The target is a bacterial VRR-NUC domain-containing protein.

Target sequence: MSGRSSRIKGAVGERKTAKELDERCPDHIKVKRGIGQARAGNEVPDVDGIDCLWPEVKTQKRANMRGAYRQAEEAAPPGRIPLAIIRDTGKTPLVVMSWKDWLDLWQEYWETRQL

Starting nanobody, numbered sequentially along the chain: QLQLQESGPGLVKPSETLSLTCTVSGGSVSTKGYLWGWIRQPPGKGLEWIGHIGFFGFTNYNPSLENRVTISVDTSKNQFSLKLSSVTAADTAVYYCARRDRRTGRLLHRGQGTLVTVSS

Modelled complex:
């Protein structure tokens, strides 16, 4: 796959992921691609705006899921949950996160359903 | 040692939005295992739970207030906030911010409180 085609697919995947997350957030939370000068001076995630998450988007034909998660884990600062968003062409997008982080999310979900 | 400090206007007009901020020091609002929330005490009455927010952003609100309450977090300022819309005189109370244990719901820390009066 050519370098230009890969960069275009990466940017499209990041924008689509940001839009999908933004539409599912309250109005006061704005989710967008993490680009610009903050990326040059300090790390920002591929999709920025959700303080507890560090989403990294992989839009390759055959993504290595564990490698994608490891890259997100290495990039994420303390206090933010690494997420690898896998957007293989023609396949259902997947999210990869650690089992421990998923269990923490699951437990908080149920705690908020208690009245 | 964790400390919580309420701030915001002490007087709010009827029908407007009550807005309070809790500043966290000696700890981080971005910490798993805790709920960050608000309680209030109207004059001459007991404590009333308003709601709380967890690390992942899940909220739970008192059903009697839920249509009027928003709790949110600003991690860059290490703060969380309360907005209570369409206030009336019944919303006059001392408001406290609080940190609870997520697993048990137990109140671990409470601020000193700030009086908010709803009056014309």
């Amino acid at each position: 796959m050519s370098g230009r085609s890969s960069r275009i697919k990466g940017a499209v995947g990041e924008r689509k992921t940001a839009k999908e997350l933004d539409e599912r957030c309250p109005d006061h939370i704005k989710v967008k691609r993490g680009i610009g000068q903050a990326r040059a001076g300090n790390e920002v995630p591929d999709v920025d705006g959700i303080d507890c998450l560090w989403p990294e988007v992989k839009t390759q034909k055959r993504a290595n899921m564990r490698g994608a998660y490891r890259q997100a884990e290495e990039a994420a600062p303390p206090g933010r949950i690494p997420l690898a968003i896998i957007r293989d062409t023609g396949k259902t997008p997947l999210v990869v996160m650690s089992w421990k982080d998923w269990l923490d999310l699951w437990q908080e979900y149920w705690e908020t359903r208690q009245l | 040692q964790l400390q919580l400090q309420e701030s915001g206007p002490g007087l709010v007009k009827p029908s407007e939005t009550l807005s309070l901020t809790c500043t966290v020091s000696g700890g981080s609002v971005s910490t798993k295992g805790y709920l960050w929330g608000w309680i209030r005490q109207p004059p001459g009455k007991g404590l009333e739970w308003i709601g709380h927010i967890g690390f992942f952003g899940f909220t739970n609100y008192n059903p009697s207030l839920e249509n009027r309450v928003t709790i949110s977090v600003d991690t860059s300022k290490n703060q969380f906030s309360l907005k209570l819309s369409s206030v009336t005189a019944a919303d006059t109370a001392v408001y406290y911010c609080a940190r609870r244990d997520r697993r048990t719901g137990r109140l671990l820390h409470r601020g000193q409180g700030t009086l908010v009066t709803v009056s014309s």

All structures and binding changes here came from computational predictions, and none was measured.

The first variant made the replacement S30L in the binder's CDR1, where Ser30 had no steady contact with the target. With S30L, the binder was predicted to rank above the starting design. Leu30 settled against Asp51 and Cys52 in a target loop, while the binder's Lys32 stopped packing against target Asp104. The longer, nonpolar side chain probably covered surface that serine could not reach. This became the working design.

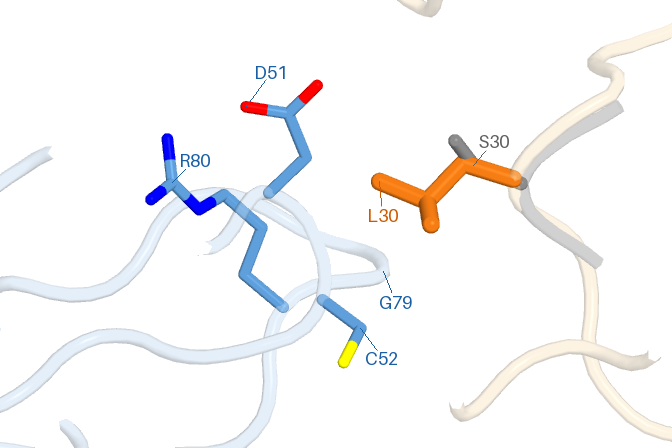
S30L beside target Asp51 and Cys52, with the old side chain in gray, the new one in orange and target residues in blue. Each close-up shows one of several predicted models, with close polar atoms joined by dashes; the description keeps to bonds found in a majority of the models.

F56N changed a CDR2 phenylalanine that lay against target Ile81, Asp104, Leu105 and Glu108 and made a backbone hydrogen bond to Glu108. Checked in silico, it looked like a large downgrade. The model could no longer place the binder with confidence. A short, polar amide was presumably a poor substitute for a ring covering isoleucine and leucine side chains, and Phe56 stayed.

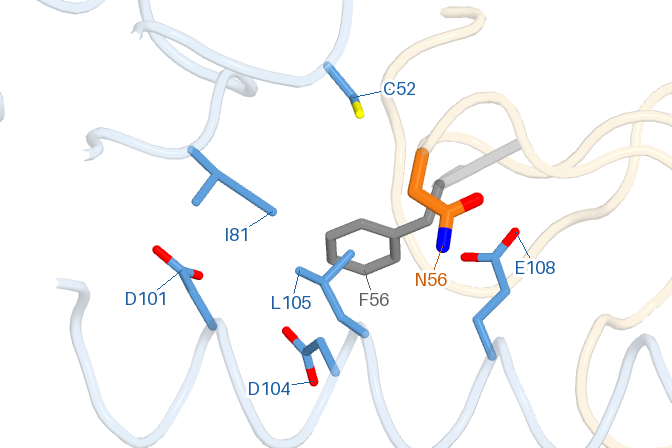
F56N among target Ile81, Asp104, Leu105 and Glu108.

H52L/G54A altered CDR2 at His52, which had no stable target contact, and Gly54, which only grazed target Glu108. The pair improved predicted binding. Leu52 just reached target Leu115, Ala54 rested on Glu108, and the binder's Arg102 gained a salt bridge to that glutamate. Binder residues Gly57 and Phe58 lost their backbone hydrogen bonds to Glu108, and Lys32 lost contact with target Ile81. Extra nonpolar contact may have outweighed those losses, though this variant alone could not show which replacement mattered. Both entered the working design.

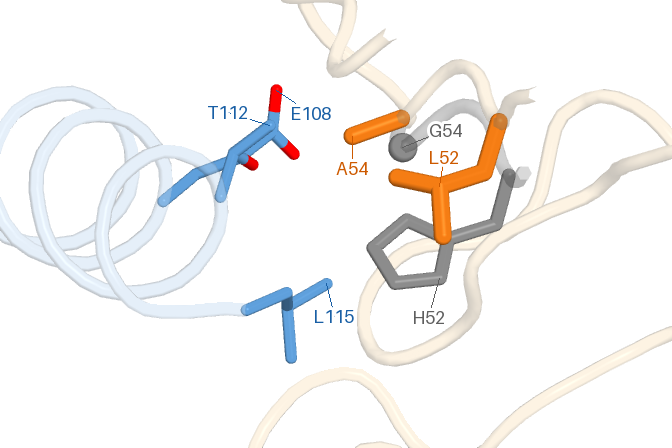
H52L/G54A with target Glu108, Thr112 and Leu115.

Next came F55Y/N60F, also in CDR2. Phe55 sat against target Cys52 and Ile81 with a backbone hydrogen bond to Glu108, and Asn60 hydrogen-bonded to the backbone of target Thr112. With these replacements, the binder was predicted to fall far below the working design. Tyr55 kept the old contacts and added a hydrogen bond to the backbone of target Gly79, while Phe60 traded its hydrogen bond for contact with target Leu115. Partly burying a hydroxyl or losing the Asn60 bond could have been costly, but the effects could not be separated. Neither replacement was kept.

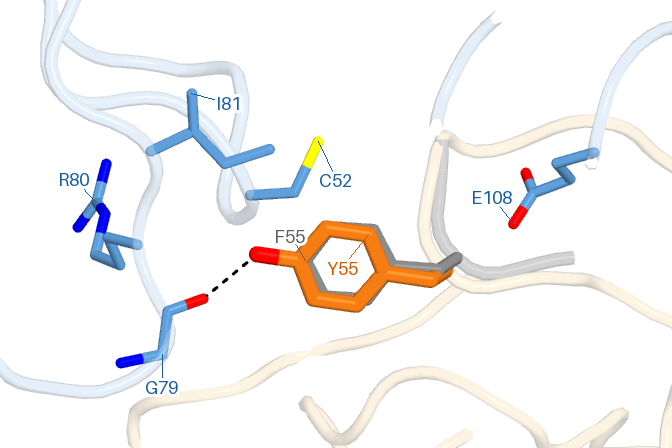
F55Y near target Cys52, Gly79 and Ile81.

A54Y put an aromatic ring where the alanine methyl had rested on target Glu108. In silico, this looked like a major downgrade, and it was dropped. No reliable bound arrangement emerged. The likely problem was size, since position 54 lay close against a target helix.

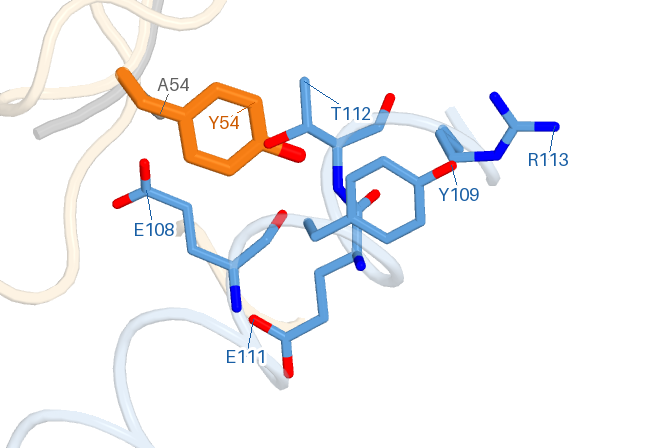
A54Y laid onto the earlier design's pose, with target Glu108, Glu111 and Thr112.

F58Y added a hydroxyl to the CDR2 ring that lay along target Leu105, Glu108, Tyr109 and Thr112. The replacement greatly weakened predicted binding and was discarded. With no trustworthy pose, there were no new contacts to inspect. One possibility was that the ring tip sat where a hydroxyl had neither room nor a hydrogen-bond partner.

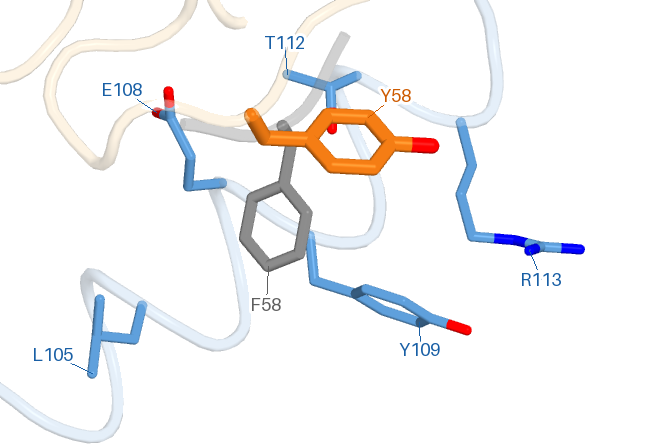
F58Y alongside target Leu105, Glu108, Tyr109 and Thr112.

F56L/R103Y replaced Phe56, still against target Ile81, Asp104, Leu105 and Glu108, together with Arg103 in CDR3, which only brushed target Glu111. With both changes, the model ranked the binder far below the working design. It also failed to settle on a pose. The earlier F56N result made loss of the ring a reasonable suspect, although a contribution from Tyr103 could not be excluded. The pair was set aside.

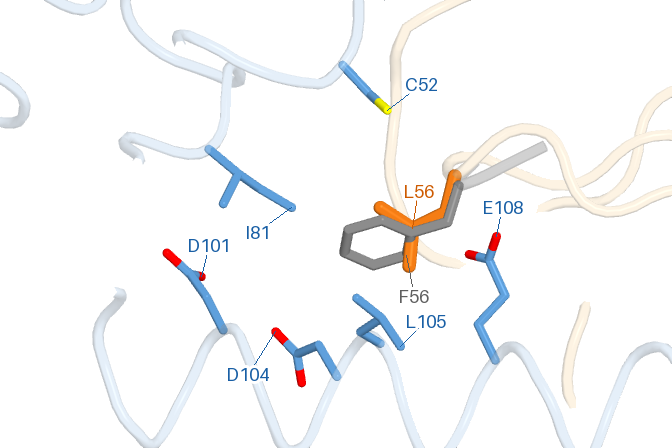
F56L with target Ile81, Asp104, Leu105 and Glu108.

A54N exchanged the methyl touching target Glu108 for a larger, polar side chain. The computational check showed a large downgrade, so alanine stayed. Asn54 formed hydrogen bonds to target Glu108, including its backbone, and to Thr112, but the binder's Phe55 and Phe56 lost their backbone bonds to Glu108. The amide seemed to make its own bonds at the expense of those that seated the loop.

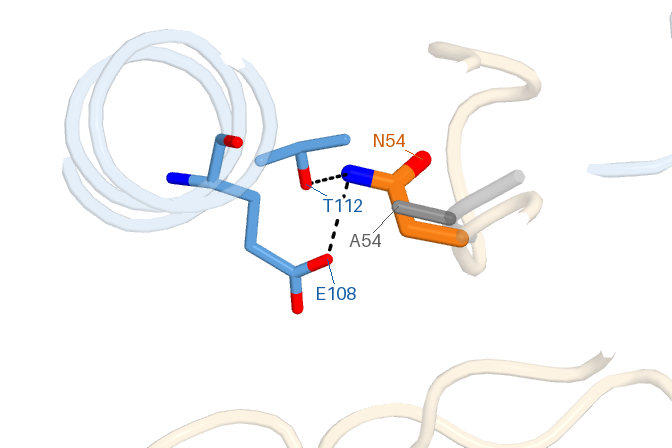
A54N next to target Glu108 and Thr112.

F58I substituted a branched aliphatic side chain for the ring on target Leu105, Glu108, Tyr109 and Thr112. It had essentially no effect on predicted binding. Ile58 no longer reached Leu105 but held the other contacts, and the binder's Leu35 now met Thr112. This suggested that nonpolar bulk mattered more here than aromaticity. With no clear gain, the working design kept Phe58.

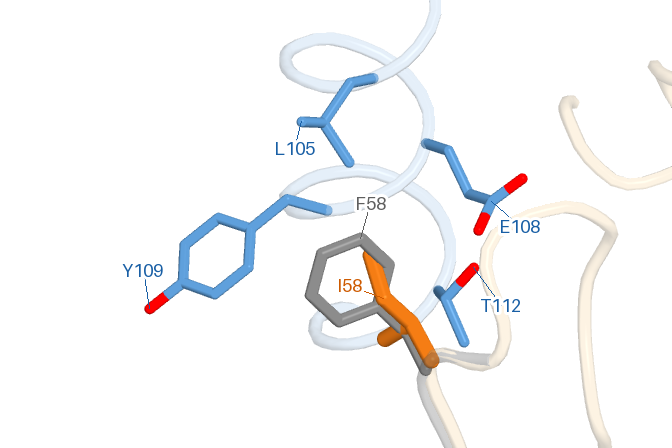
F58I beside target Leu105, Glu108, Tyr109 and Thr112.

A54R introduced a long, positively charged side chain in place of the alanine against target Glu108. With it, the binder was expected to rank far below the working design, and it was not carried forward. The complex could not be modelled confidently. Although target Glu108 and Glu111 offered opposite charges nearby, arginine was probably too large for the space.

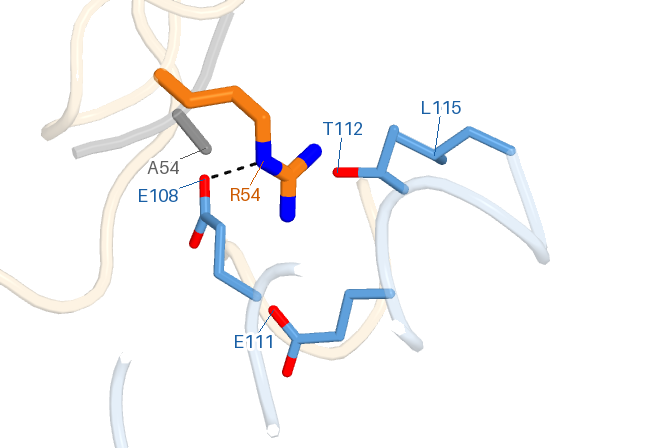
A54R with target Glu108, Glu111, Thr112 and Leu115.

A54G removed the methyl resting on target Glu108, restoring the original glycine while retaining Leu52. Checked in silico, it looked like a wash. Gly54 made only glancing contact with Glu108, and the binder's Gly57 and Phe58 recovered their backbone hydrogen bonds to it. The binder's Arg102 lost its salt bridge to Glu108 and gained contact with target Gln107. These changes apparently balanced, which pointed to H52L as the main source of the earlier H52L/G54A gain. Ala54 remained in the working design.

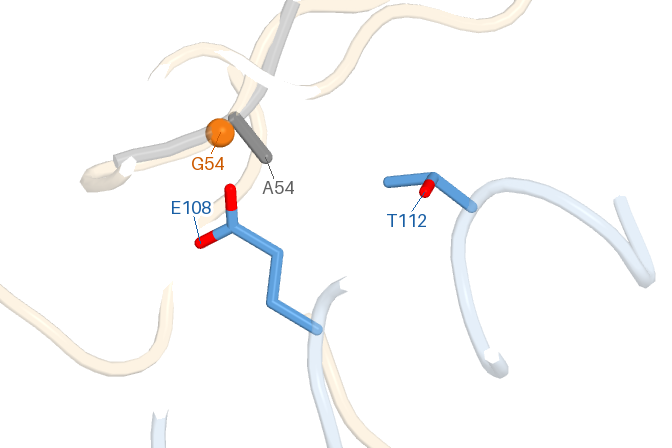
A54G near target Glu108 and Thr112.

F55H put a smaller, more polar ring where phenylalanine contacted target Cys52 and Ile81. It sharply weakened computed binding and was rejected. His55 kept Cys52 and the backbone hydrogen bond to target Glu108 but lost Ile81. The binder's Leu30 also shifted from target Asp51 to Gly79, and its framework Asp74 came near the like-charged Asp51. Poorer hydrophobic cover of Ile81 was a plausible cause, perhaps compounded by that repulsion.

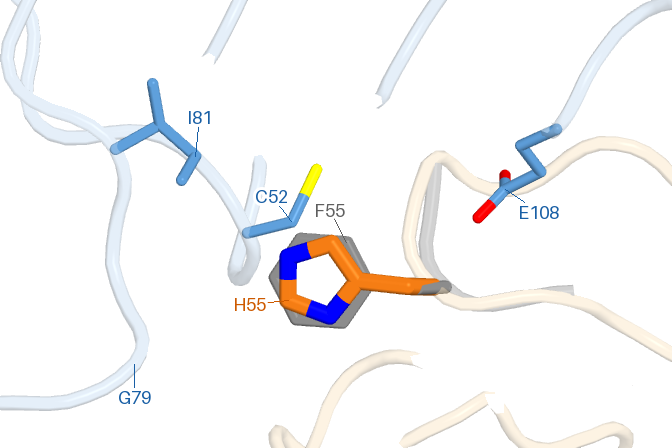
F55H among target Cys52, Gly79, Ile81 and Glu108.

A54K replaced the alanine on target Glu108 with a flexible, positively charged residue. With lysine there, the predicted ranking dropped far below the working design. Lys54 still lay against Glu108 and added a salt bridge to target Glu111 and a hydrogen bond to Thr112, while the binder's Arg102 lost both its packing and its salt bridge with Glu108. As with asparagine, new polar bonds apparently did not pay for crowding this site. Alanine was retained.

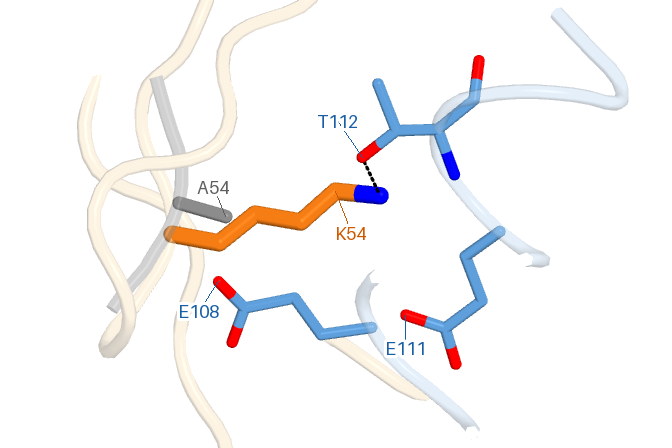
A54K beside target Glu108, Glu111 and Thr112.

L30I/F58V introduced beta-branched residues at Leu30, which touched target Asp51 and Cys52, and Phe58, which touched target Leu105, Glu108, Tyr109 and Thr112. In silico, the combination looked like a severe downgrade and was not kept. It gave no dependable pose. Valine may have been too short to cover the helix, or isoleucine the wrong shape for the loop, but neither replacement was tested alone.

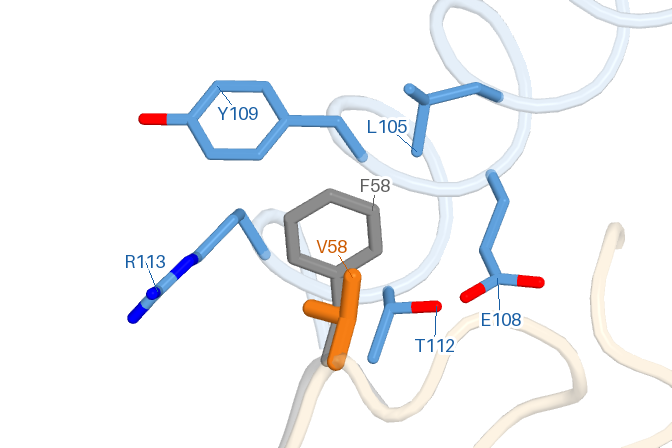
F58V with target Leu105, Glu108, Tyr109 and Thr112.

A54S added a hydroxyl to the small side chain against target Glu108. It weakened predicted binding, though less than the bulkier replacements had. Ser54 stayed against Glu108 and hydrogen-bonded to it, so the contacts alone did not explain the loss. Stripping water from the hydroxyl may have cost more than the new bond returned. The working design was unchanged.

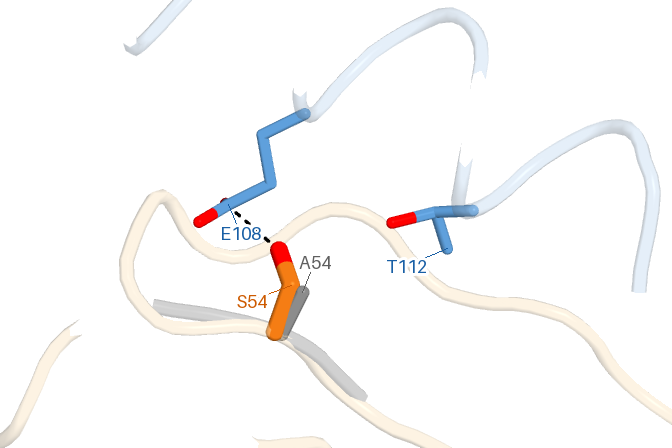
A54S next to target Glu108 and Thr112.

G57L gave a side chain to a CDR2 glycine that had only skimmed target Glu108. With G57L, the binder was predicted to rank above the working design. Leu57 made light contact with target Ile29, Ile50, Cys52 and Glu108. The binder's Leu30 moved from target Asp51 to Gly79, and its framework Thr70 met target His28, but both shifts had also appeared in poorer variants. Loosely covering a nonpolar patch on the target loops was the likelier explanation, although such faint contacts left it uncertain. Leu57 joined the working design.

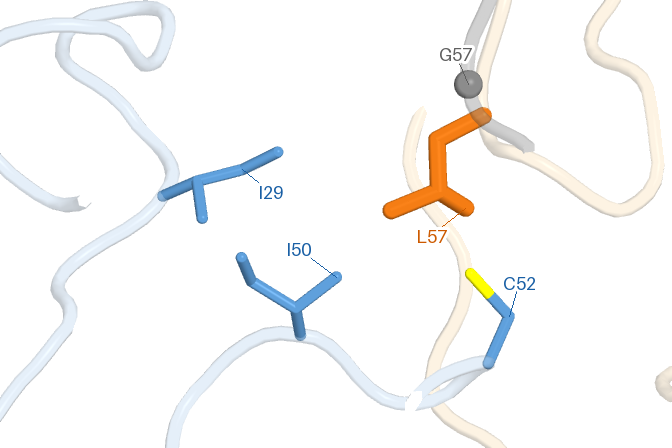
G57L near target Ile29, Ile50 and Cys52.

A54G was then tried with Leu57 present, again removing the methyl on target Glu108. Computationally, it came out about even. Gly54 hardly touched Glu108, the binder's Phe58 regained its backbone hydrogen bond to that residue, and Arg102 exchanged its Glu108 salt bridge for contact with target Gln107. Glycine and alanine again seemed interchangeable, and alanine stayed.

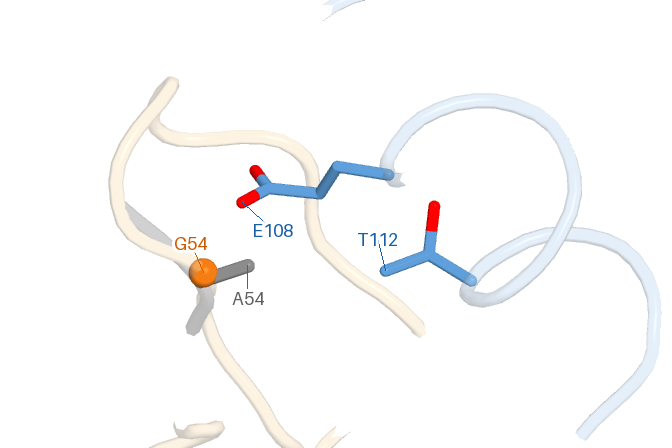
A54G with target Glu108 and Thr112.

F58H placed an imidazole where the phenyl ring covered target Leu105, Glu108, Tyr109 and Thr112. It weakened modelled binding and was not adopted. His58 gained a hydrogen bond to Glu108 and kept the other contacts except Leu105. Isoleucine had lost Leu105 without a penalty, albeit before Leu57 was added, so histidine's polarity was the more likely problem.

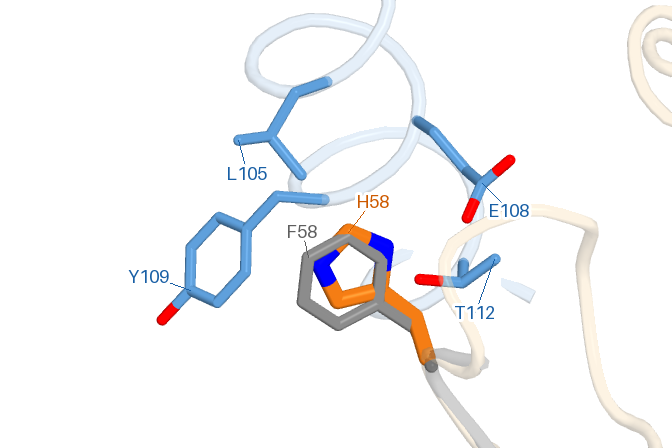
F58H alongside target Leu105, Glu108, Tyr109 and Thr112.

The best design overall carried S30L/H52L/G54A/G57L. It was predicted to bind far better than the starting nanobody, and its interface was modelled with confidence.

Final sequence: QLQLQESGPGLVKPSETLSLTCTVSGGSVLTKGYLWGWIRQPPGKGLEWIGLIAFFLFTNYNPSLENRVTISVDTSKNQFSLKLSSVTAADTAVYYCARRDRRTGRLLHRGQGTLVTVSS

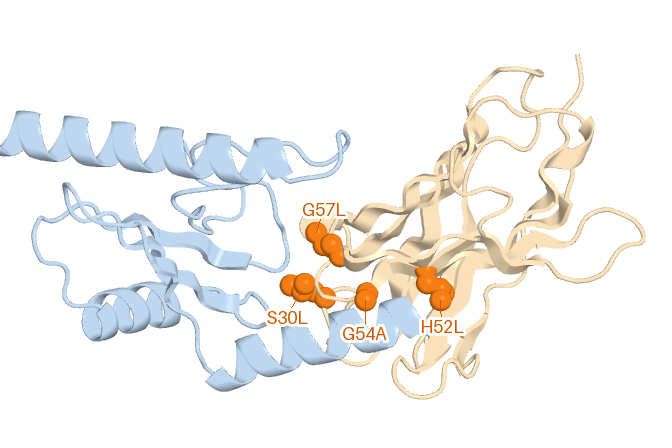
The whole final complex, with the target in pale blue, the binder in pale orange and side chains that differ from the start as orange spheres.

Taken together, the predictions favored a hydrophobic CDR2 laid across the target helix around Glu108 and the neighboring loops. The binder's Phe55 covered target Cys52 and Ile81, Phe56 covered Leu53, Ile81, Asp104 and Leu105, and both held Glu108 through backbone hydrogen bonds. Every variant that changed either phenylalanine fared much worse. Position 58 needed a sizeable nonpolar side chain, with phenylalanine or isoleucine preferred over histidine and especially tyrosine. Position 54 needed to stay as small as alanine or glycine.

Around that core, the model favored leucine at binder positions 30, 52 and 57, where the original residues had made little or no contact. The final interface also paired the binder's Lys32 with target Asp101 and Asp104, Arg102 with Glu108 and Glu111, Asn60 with the Thr112 backbone, and Thr75 with Asp51, although no variant tested those residues individually. The changes to avoid, by these predictions, were added bulk at position 54 and polar groups within the CDR2 core, even when they offered a new hydrogen bond or salt bridge.